Researcher: The target is a DUF1987 domain-containing protein from Bacteroidota, possibly just one domain: MMDNIIISPNKSTFGIHFNFEKGLLEFSGTSYPDNAADFFEPLCDWVKKLIVNSKKGITVNFKINYFNTSSSKYIFLILELLSTYYKTNSNLVINWYFFDGEEDMLEAWKEIVDELSLPYNIILQ

The starting design is a 93-residue minibinder: GLNVSPELLEDLIPVLRILRESGSSSVFFDFFRRVPDDLSDLIAFAFREIKRRGKTFKDFSLEEIIELADIGRRRDKRDIEYYGSDEYEEYIR

Computed backbone of the complex, before any changes:
């Protein structure tokens, strides 16, 4: 069984709440880490295990203020992993929580999900 | 303007040529995890600028793609200055 991941947000890295039993992936805050690989690779590895072992579907919540280009590579990778899951499992829900004044970040994120042909919801706050 | 080492540039050109020939972003994901972070960052900078313009890698020459990567890198620096600023931190409180 997989341990959950809980990382508190800080100035330059996302808050993370990954819960295996709920099938929950939650990202919050701001991301521009000096070493994106060190921050994101364990998260990608966890998601790889989730998509192999999930029995209850997956919900992904993006409560993001900003992500830089290095972070976008790993957001893309995580979403690409989810797209492989989605090809055989319709129980995938992806939510972007929109904060007023963050139109540019929503547009950047939509470019990623549209590229992967993933369904998503925009949740107005 | 993109200032990269000759070694990194030598590695970048073959990858860009493949991306231009494929016409698909899926090839980008295949390379992303198999190349050094410097190289994948440059490709990601260019990719995001290409997508902002509603285009594909096929629409640009290799030199243009390298220039787009530089544009993307400079955009990132400006954005980080803003989103990491005290002004922004006060705004979101």
């Amino acid at each position: 069984m997989m341990d959950n991941i809980i990382i508190s947000p800080n100035k330059s890295t996302f808050g993370i709440h990954f819960n295996f039993e709920k099938g929950l992936l939650e990202f919050s805050g701001t991301s521009y880490p000096d070493n994106a690989a060190d921050f994101f690779e364990p998260l990608c590895d966890w998601v790889k295990k989730l998509i192999v072992n999930s029995k209850k579907g997956i919900t992904v919540n993006f409560k993001i203020n900003y992500f830089n280009t290095s972070s976008s590579k790993y957001i893309f990778l995580i979403l690409e992993l989810l797209s492989t899951y989605y090809k055989t499992n319709s129980n995938l829900v992806i939510n972007w929580y929109f904060f007023d004044g963050e139109e540019d970040m929503l547009e950047a994120w939509k470019e990623i999900v549209d590229e992967l042909s993933l369904p998503y919801n925009i949740i107005l706050q | 303007g993109l200032n990269v080492s000759p070694e990194l540039l030598e590695d970048l050109i073959p990858v860009l040529r493949i991306l231009r020939e494929s016409g698909s972003s899926s090839v980008f994901f295949d390379f992303f995890r198999r190349v050094p972070d410097d190289l994948s960052d440059l490709i990601a900078f260019a990719f995001r600028e290409i997508k902002r313009r509603g285009k594909t890698f096929k629409d640009f020459s290799l030199e243009e793609i390298i220039e787009l990567a530089d544009i993307g890198r400079r955009r990132d620096k400006r954005d980080i200055e803003y989103y990491g600023s005290d002004e922004y931190e006060e705004y979101i409180r």

How does it sit?

Modeller: All structures and outcomes here are computed, not measured. Binder helix 2 lays Phe29 and Phe32 against the target's Lys73, Phe76 and Leu77. Helix 3 surrounds that lysine with Asp37, Ser40 and Asp41, while helix 4 covers target Tyr66, Asn68 and Thr69.

Researcher: What happens with isoleucine in place of the binder's Phe32 and glutamate in place of its Asp76?

Modeller: The variant ranks far better and becomes the template. Ile32 trades target Leu77 for Phe76, and its backbone hydrogen-bonds to target Lys73. The longer Glu76 keeps aspartate's bonds to target Thr69. Neither mutation can be credited alone.

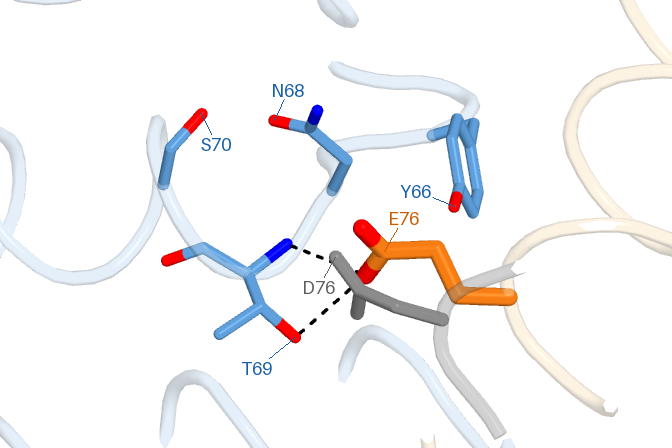
Glutamate in place of Asp76 near target Asn68 and Thr69, with the old side chain gray, the new orange and target residues blue. Only one of the repeated predictions is pictured each time, with dashes for its possible hydrogen bonds; the text follows the consensus of the predictions, so the two can differ.

Researcher: Isoleucine in place of Phe29, with aspartate in place of Phe47?

Modeller: That ranks far worse. Ile29 keeps target Phe76 but exchanges Ile112 and Glu115 for Glu80, perhaps lacking the ring's reach. Asp47 loses a marginal contact with target Glu111.

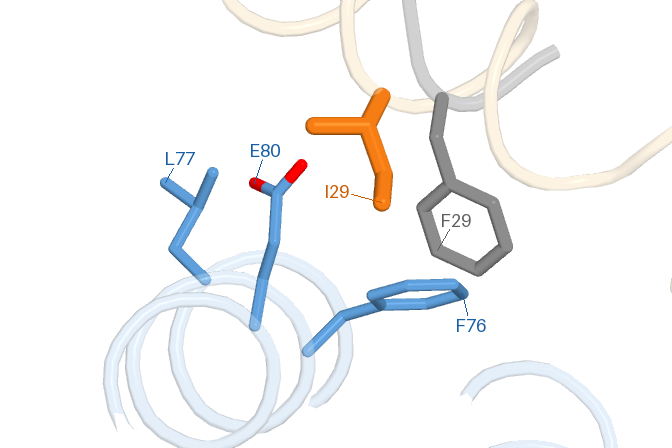
Isoleucine in place of Phe29 near target Phe76 and Glu80, with the old binder overlaid on the new pose.

Researcher: Alanine in place of Ser25, and aspartate back in place of Glu76?

Modeller: It ranks worse. Ala25 rests against target Glu115, which loses its bond to binder Ser26. Asp76 has the same partners as glutamate, so its contacts don't explain the drop.

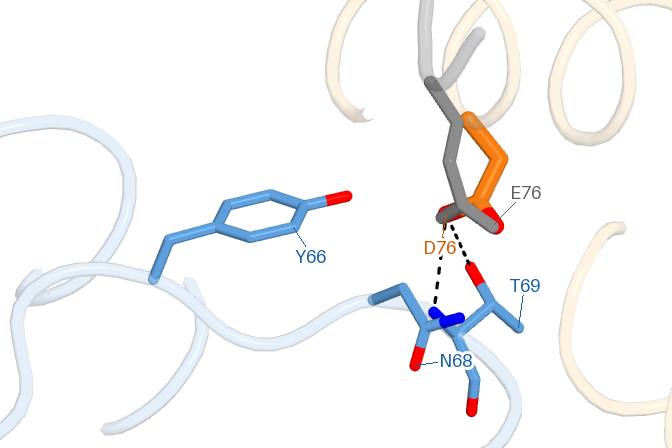
Aspartate in place of Glu76 beside target Asn68 and Thr69.

Researcher: What about arginine in place of Asp37 and valine in place of Arg52?

Modeller: This pair ranks worse. Both positions lose salt bridges, to target Lys73 and Asp104 respectively. Arginine also brings positive charge near the lysine, probably a poor match.

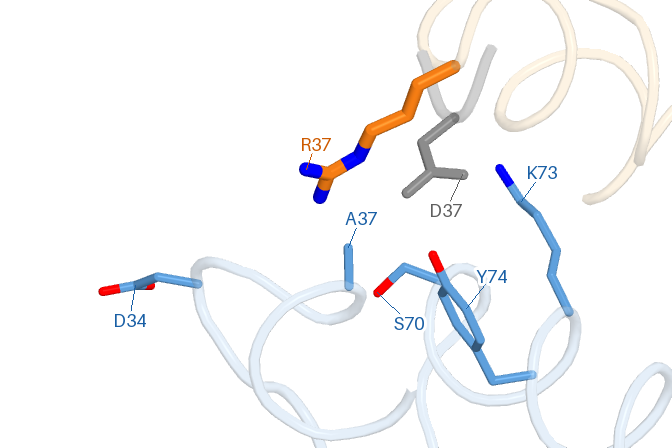
Arginine in place of Asp37 near target Lys73 and Tyr74.

Researcher: And arginine in place of Asp37 with asparagine in place of Ser26?

Modeller: The ranking is far worse. Arg37 bonds to the backbone of target Asp34, abandoning Lys73 and Tyr74. Asn26 holds target Glu115 through its backbone, which may not replace serine's bond.

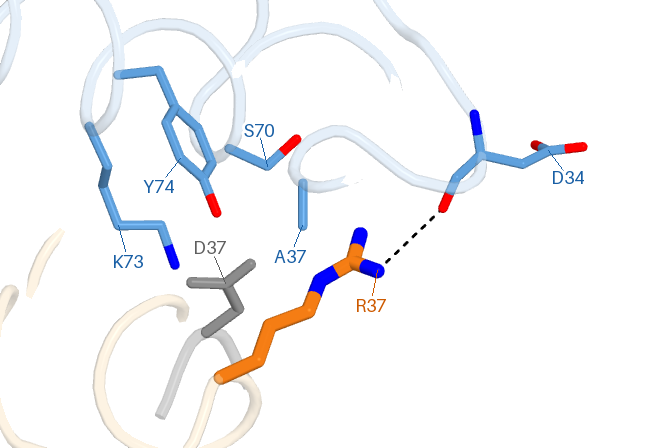
Arginine in place of Asp37 near target Asp34 and Lys73.

Researcher: Leucine in place of Phe29, plus tyrosine in place of Asp79?

Modeller: Together they rank far worse. Tyr79 adds a hydrogen bond to target Asp104, but Leu29 retains only target Phe76. Hydrophobicity alone may not suffice at position 29.

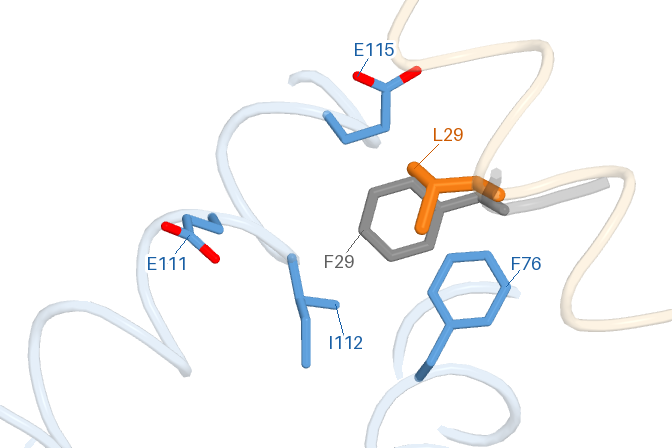
Leucine in place of Phe29 near target Phe76, Ile112 and Glu115.

Researcher: Phenylalanine in place of Ser26 and tyrosine in place of Phe29?

Modeller: That variant ranks far worse. Phe26 reaches target Leu116 and bonds to Glu115 by its backbone, while Tyr29 loses contact with that glutamate. Extra bulk may disturb the fit.

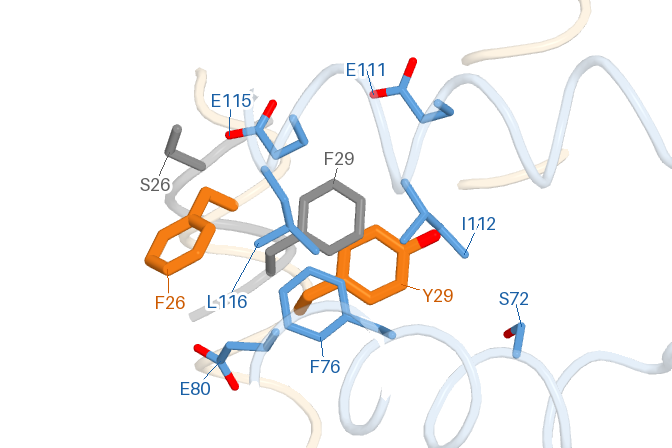
Phenylalanine in place of Ser26 and tyrosine in place of Phe29, near target Phe76, Glu115 and Leu116.

Researcher: How about tyrosine in place of Ser26 and leucine in place of Tyr83?

Modeller: It ranks far worse. Tyr26 leans on target Glu115 without serine's hydrogen bond, a plausible cost. Leu83 keeps target Tyr66 and adds Tyr32, but offers them no aromatic ring.

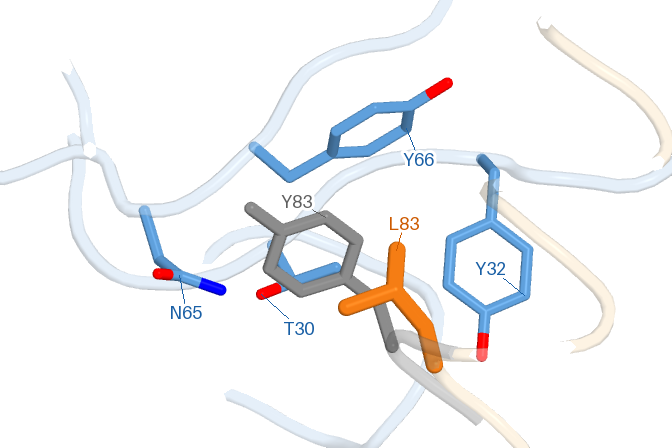
Leucine in place of Tyr83 beside target Tyr32 and Tyr66.

Researcher: Glutamate in place of Ser40, with lysine in place of Tyr83?

Modeller: This ranks far worse. Glu40 gains a salt bridge to target Lys73, but binder Ile32 loses its backbone bond there. Lys83 still meets target Tyr66, perhaps less snugly than a ring.

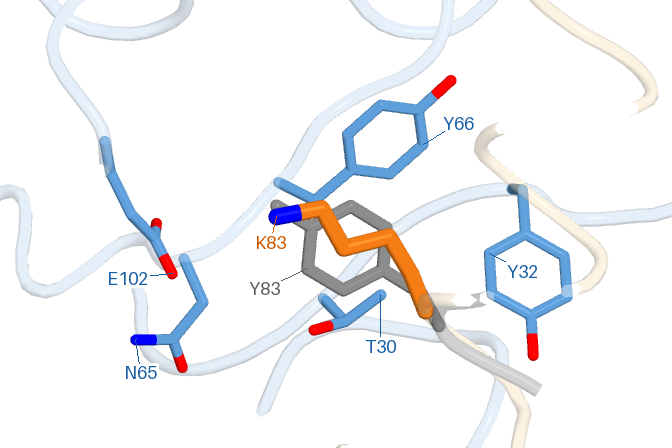
Lysine in place of Tyr83 beside target Tyr66.

Researcher: Lysine in place of Ser40 and proline in place of Asp79?

Modeller: They rank far worse, and the binder cannot be placed reliably. Proline might disrupt helix 4, where Asp79 met target Tyr66, and lysine might repel target Lys73.

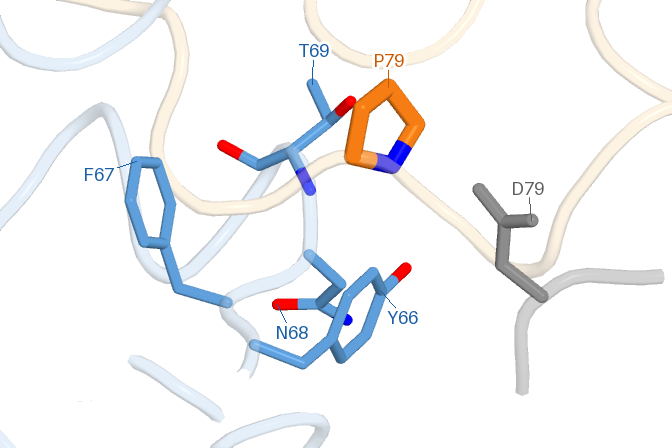
Proline in place of Asp79 near target Tyr66, with the variant overlaid on the template's pose.

Researcher: Phenylalanine back in place of Ile32, with threonine in place of Arg48?

Modeller: That ranks better, and both mutations enter the template. Phe32 spreads across target Ser72, Lys73 and Phe76, and binder Ser40 bonds to the lysine. Thr48 gives up arginine's contact with target Ala108. The ring may fit better, or removing a bulky cation may help.

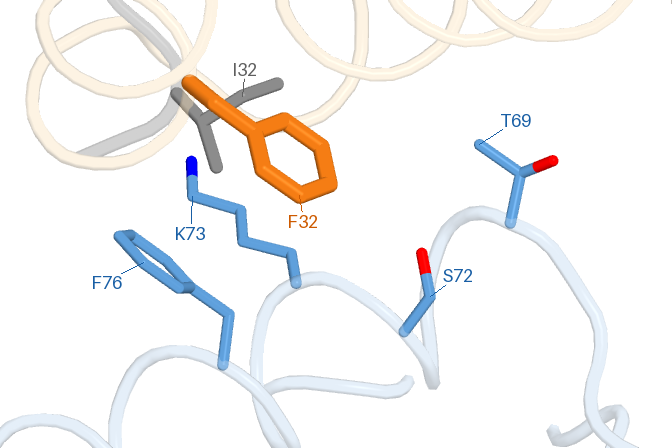
Phenylalanine in place of Ile32 near target Ser72, Lys73 and Phe76.

Researcher: Tyrosine in place of Ser26 and threonine in place of Phe32?

Modeller: Against the new template, it ranks far worse. Tyr26 gains target Phe76 and Glu80, but little Thr32 only grazes target Lys73, probably leaving the ring's space unfilled.

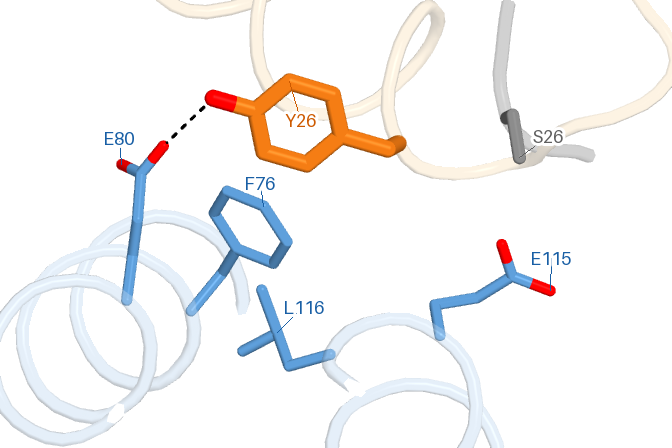
Tyrosine in place of Ser26 near target Phe76, Glu80 and Glu115.

Researcher: Phenylalanine in place of Leu12, plus asparagine in place of Asp41?

Modeller: The ranking is about level, so the template stays. Position 12 has no lasting target contact either way. Asn41 sits against target Thr69 and Ser70 as aspartate does, suggesting the charge is dispensable.

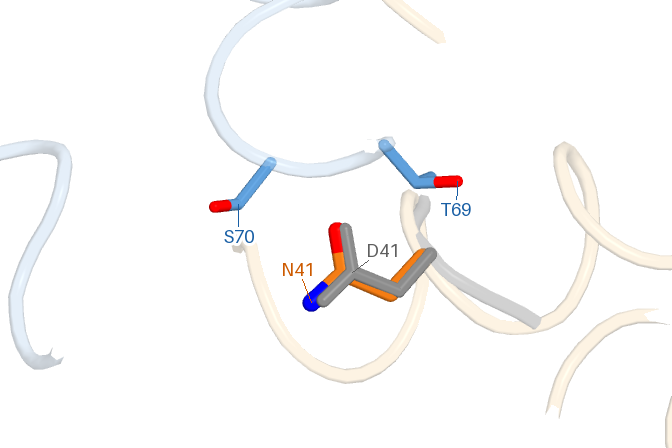
Asparagine in place of Asp41 beside target Thr69 and Ser70.

Researcher: Tryptophan in place of Phe29 and leucine in place of Phe47?

Modeller: This variant ranks far worse. Both positions lose touch with target Glu111, and binder Phe32 leaves target Phe76. The larger ring may crowd its neighbour.

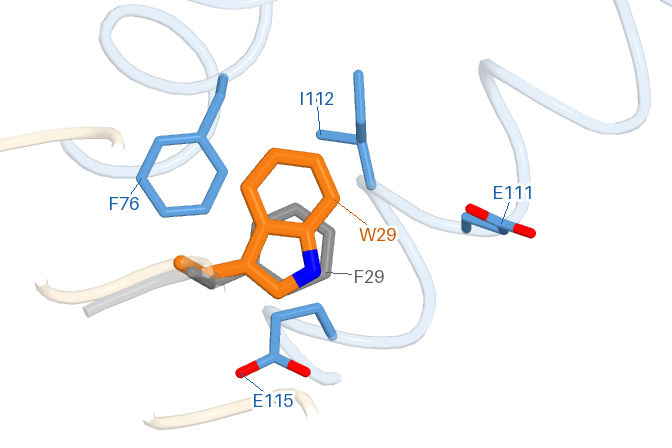
Tryptophan in place of Phe29 near target Phe76, Glu111 and Ile112.

Researcher: What of histidine in place of Phe32 and tryptophan in place of Tyr88?

Modeller: They rank far worse. Trp88 keeps target Thr30 and adds Asn65, but His32 loses target Ser72. A smaller, more polar ring may suit this patch poorly.

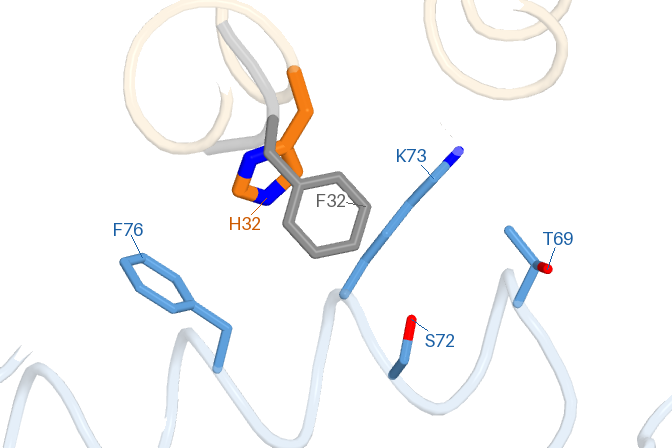
Histidine in place of Phe32 near target Ser72, Lys73 and Phe76.

Researcher: Glutamate in place of both Val35 and Ser40?

Modeller: That ranks far worse. Glu40 forms a salt bridge with target Lys73, but binder Asp37 loses its own, and position 35 loses its backbone bond. The added acids seem to displace the lysine's existing partners.

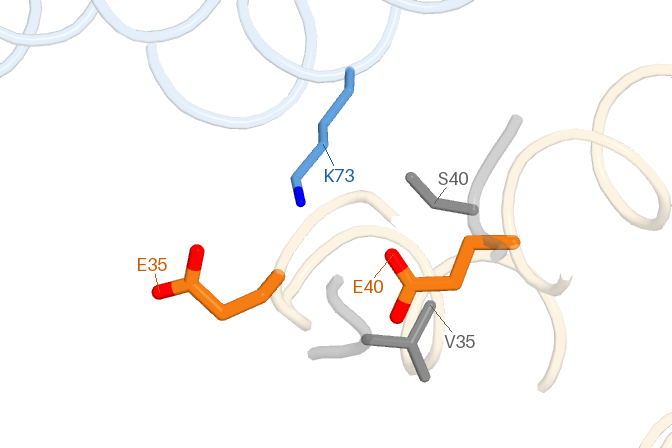
Glutamate in place of Val35 and Ser40 around target Lys73.

Researcher: Histidine in place of Phe32, with tryptophan in place of Ser40?

Modeller: The pair ranks far worse. His32 shifts from target Ser72 and Lys73 toward Leu77. Trp40 touches the lysine but lacks serine's oxygen to accept its hydrogen bond.

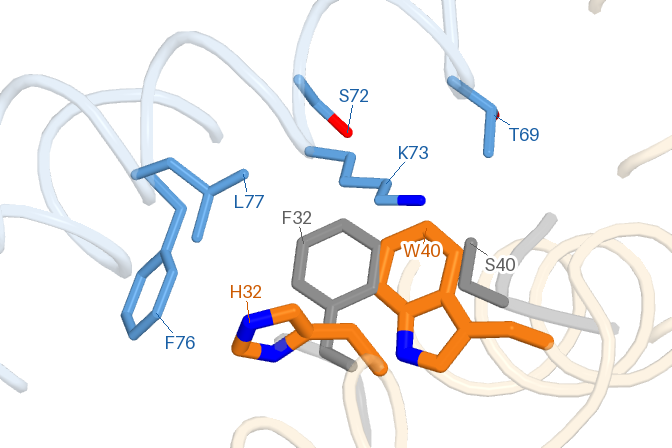
Histidine in place of Phe32 and tryptophan in place of Ser40, near target Lys73, Phe76 and Leu77.

Researcher: Arginine in place of Ser25 and tryptophan in place of Phe32?

Modeller: It ranks worse. Where serine hardly reached, Arg25 forms salt bridges with target Glu111 and Glu115. Trp32 keeps phenylalanine's partners and adds target Ile112. These gains leave the decline unexplained.

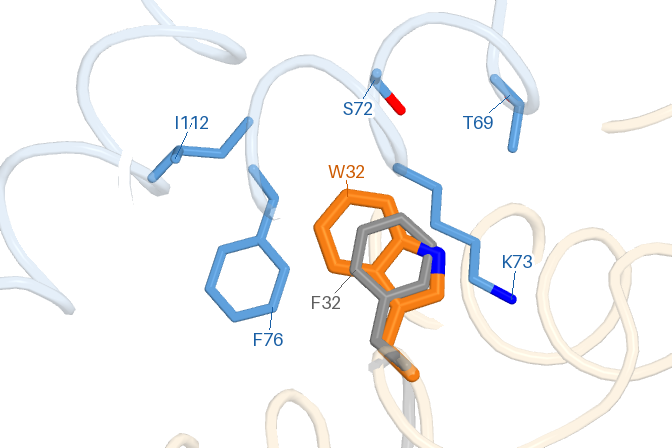
Tryptophan in place of Phe32 near target Lys73, Phe76 and Ile112.

Researcher: Threonine in place of Phe32, plus tryptophan in place of Ile80?

Modeller: This ranks far worse. Trp80 extends to target Ser12 and Thr30, but Thr32 loses target Ser72 and Phe76, which may outweigh the gain.

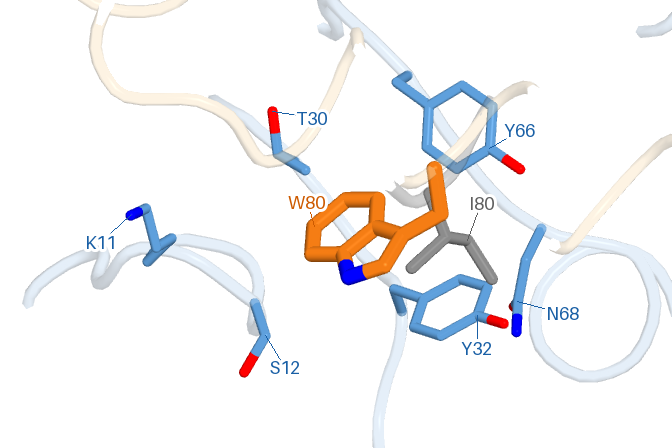
Tryptophan in place of Ile80 near target Ser12, Thr30, Tyr32 and Tyr66.

Researcher: Which design is best overall?

Modeller: The one with threonine in place of Arg48 and glutamate in place of Asp76, with Phe32 restored. It ranks far better than the start, and its interface is confidently predicted: GLNVSPELLEDLIPVLRILRESGSSSVFFDFFRRVPDDLSDLIAFAFTEIKRRGKTFKDFSLEEIIELADIGRRREKRDIEYYGSDEYEEYIR

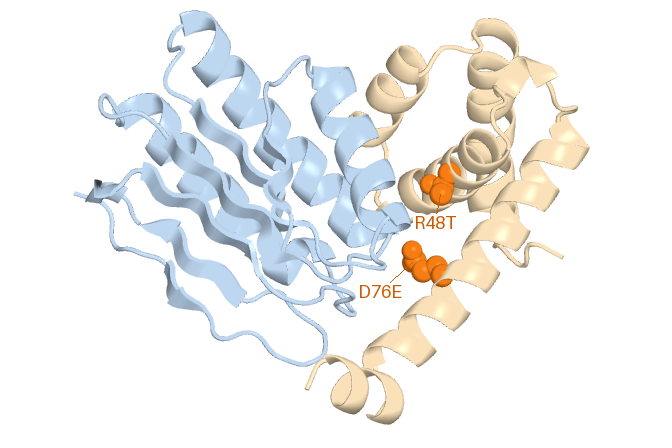
The final complex, target pale blue and binder pale orange, with the changed side chains, Thr48 and Glu76, as orange spheres.

Researcher: What does this target want from a binder?

Modeller: The mutations came in pairs, so individual preferences are inferred. The predictions favor phenylalanine at binder positions 29 and 32, around target Phe76, and a small serine at 26 bonding to target Glu115. For target Lys73, they favor an acid at 37, serine at 40 and the backbone of Val35. On helix 4, they favor glutamate at 76 against target Thr69, with Asp79, Ile80 and Tyr83 covering target Tyr66.

They argue against resizing either phenylalanine, adding bulk at 26 or 40, reversing the charge at 37, or putting proline at 79. Extra contacts alone do not ensure a better ranking.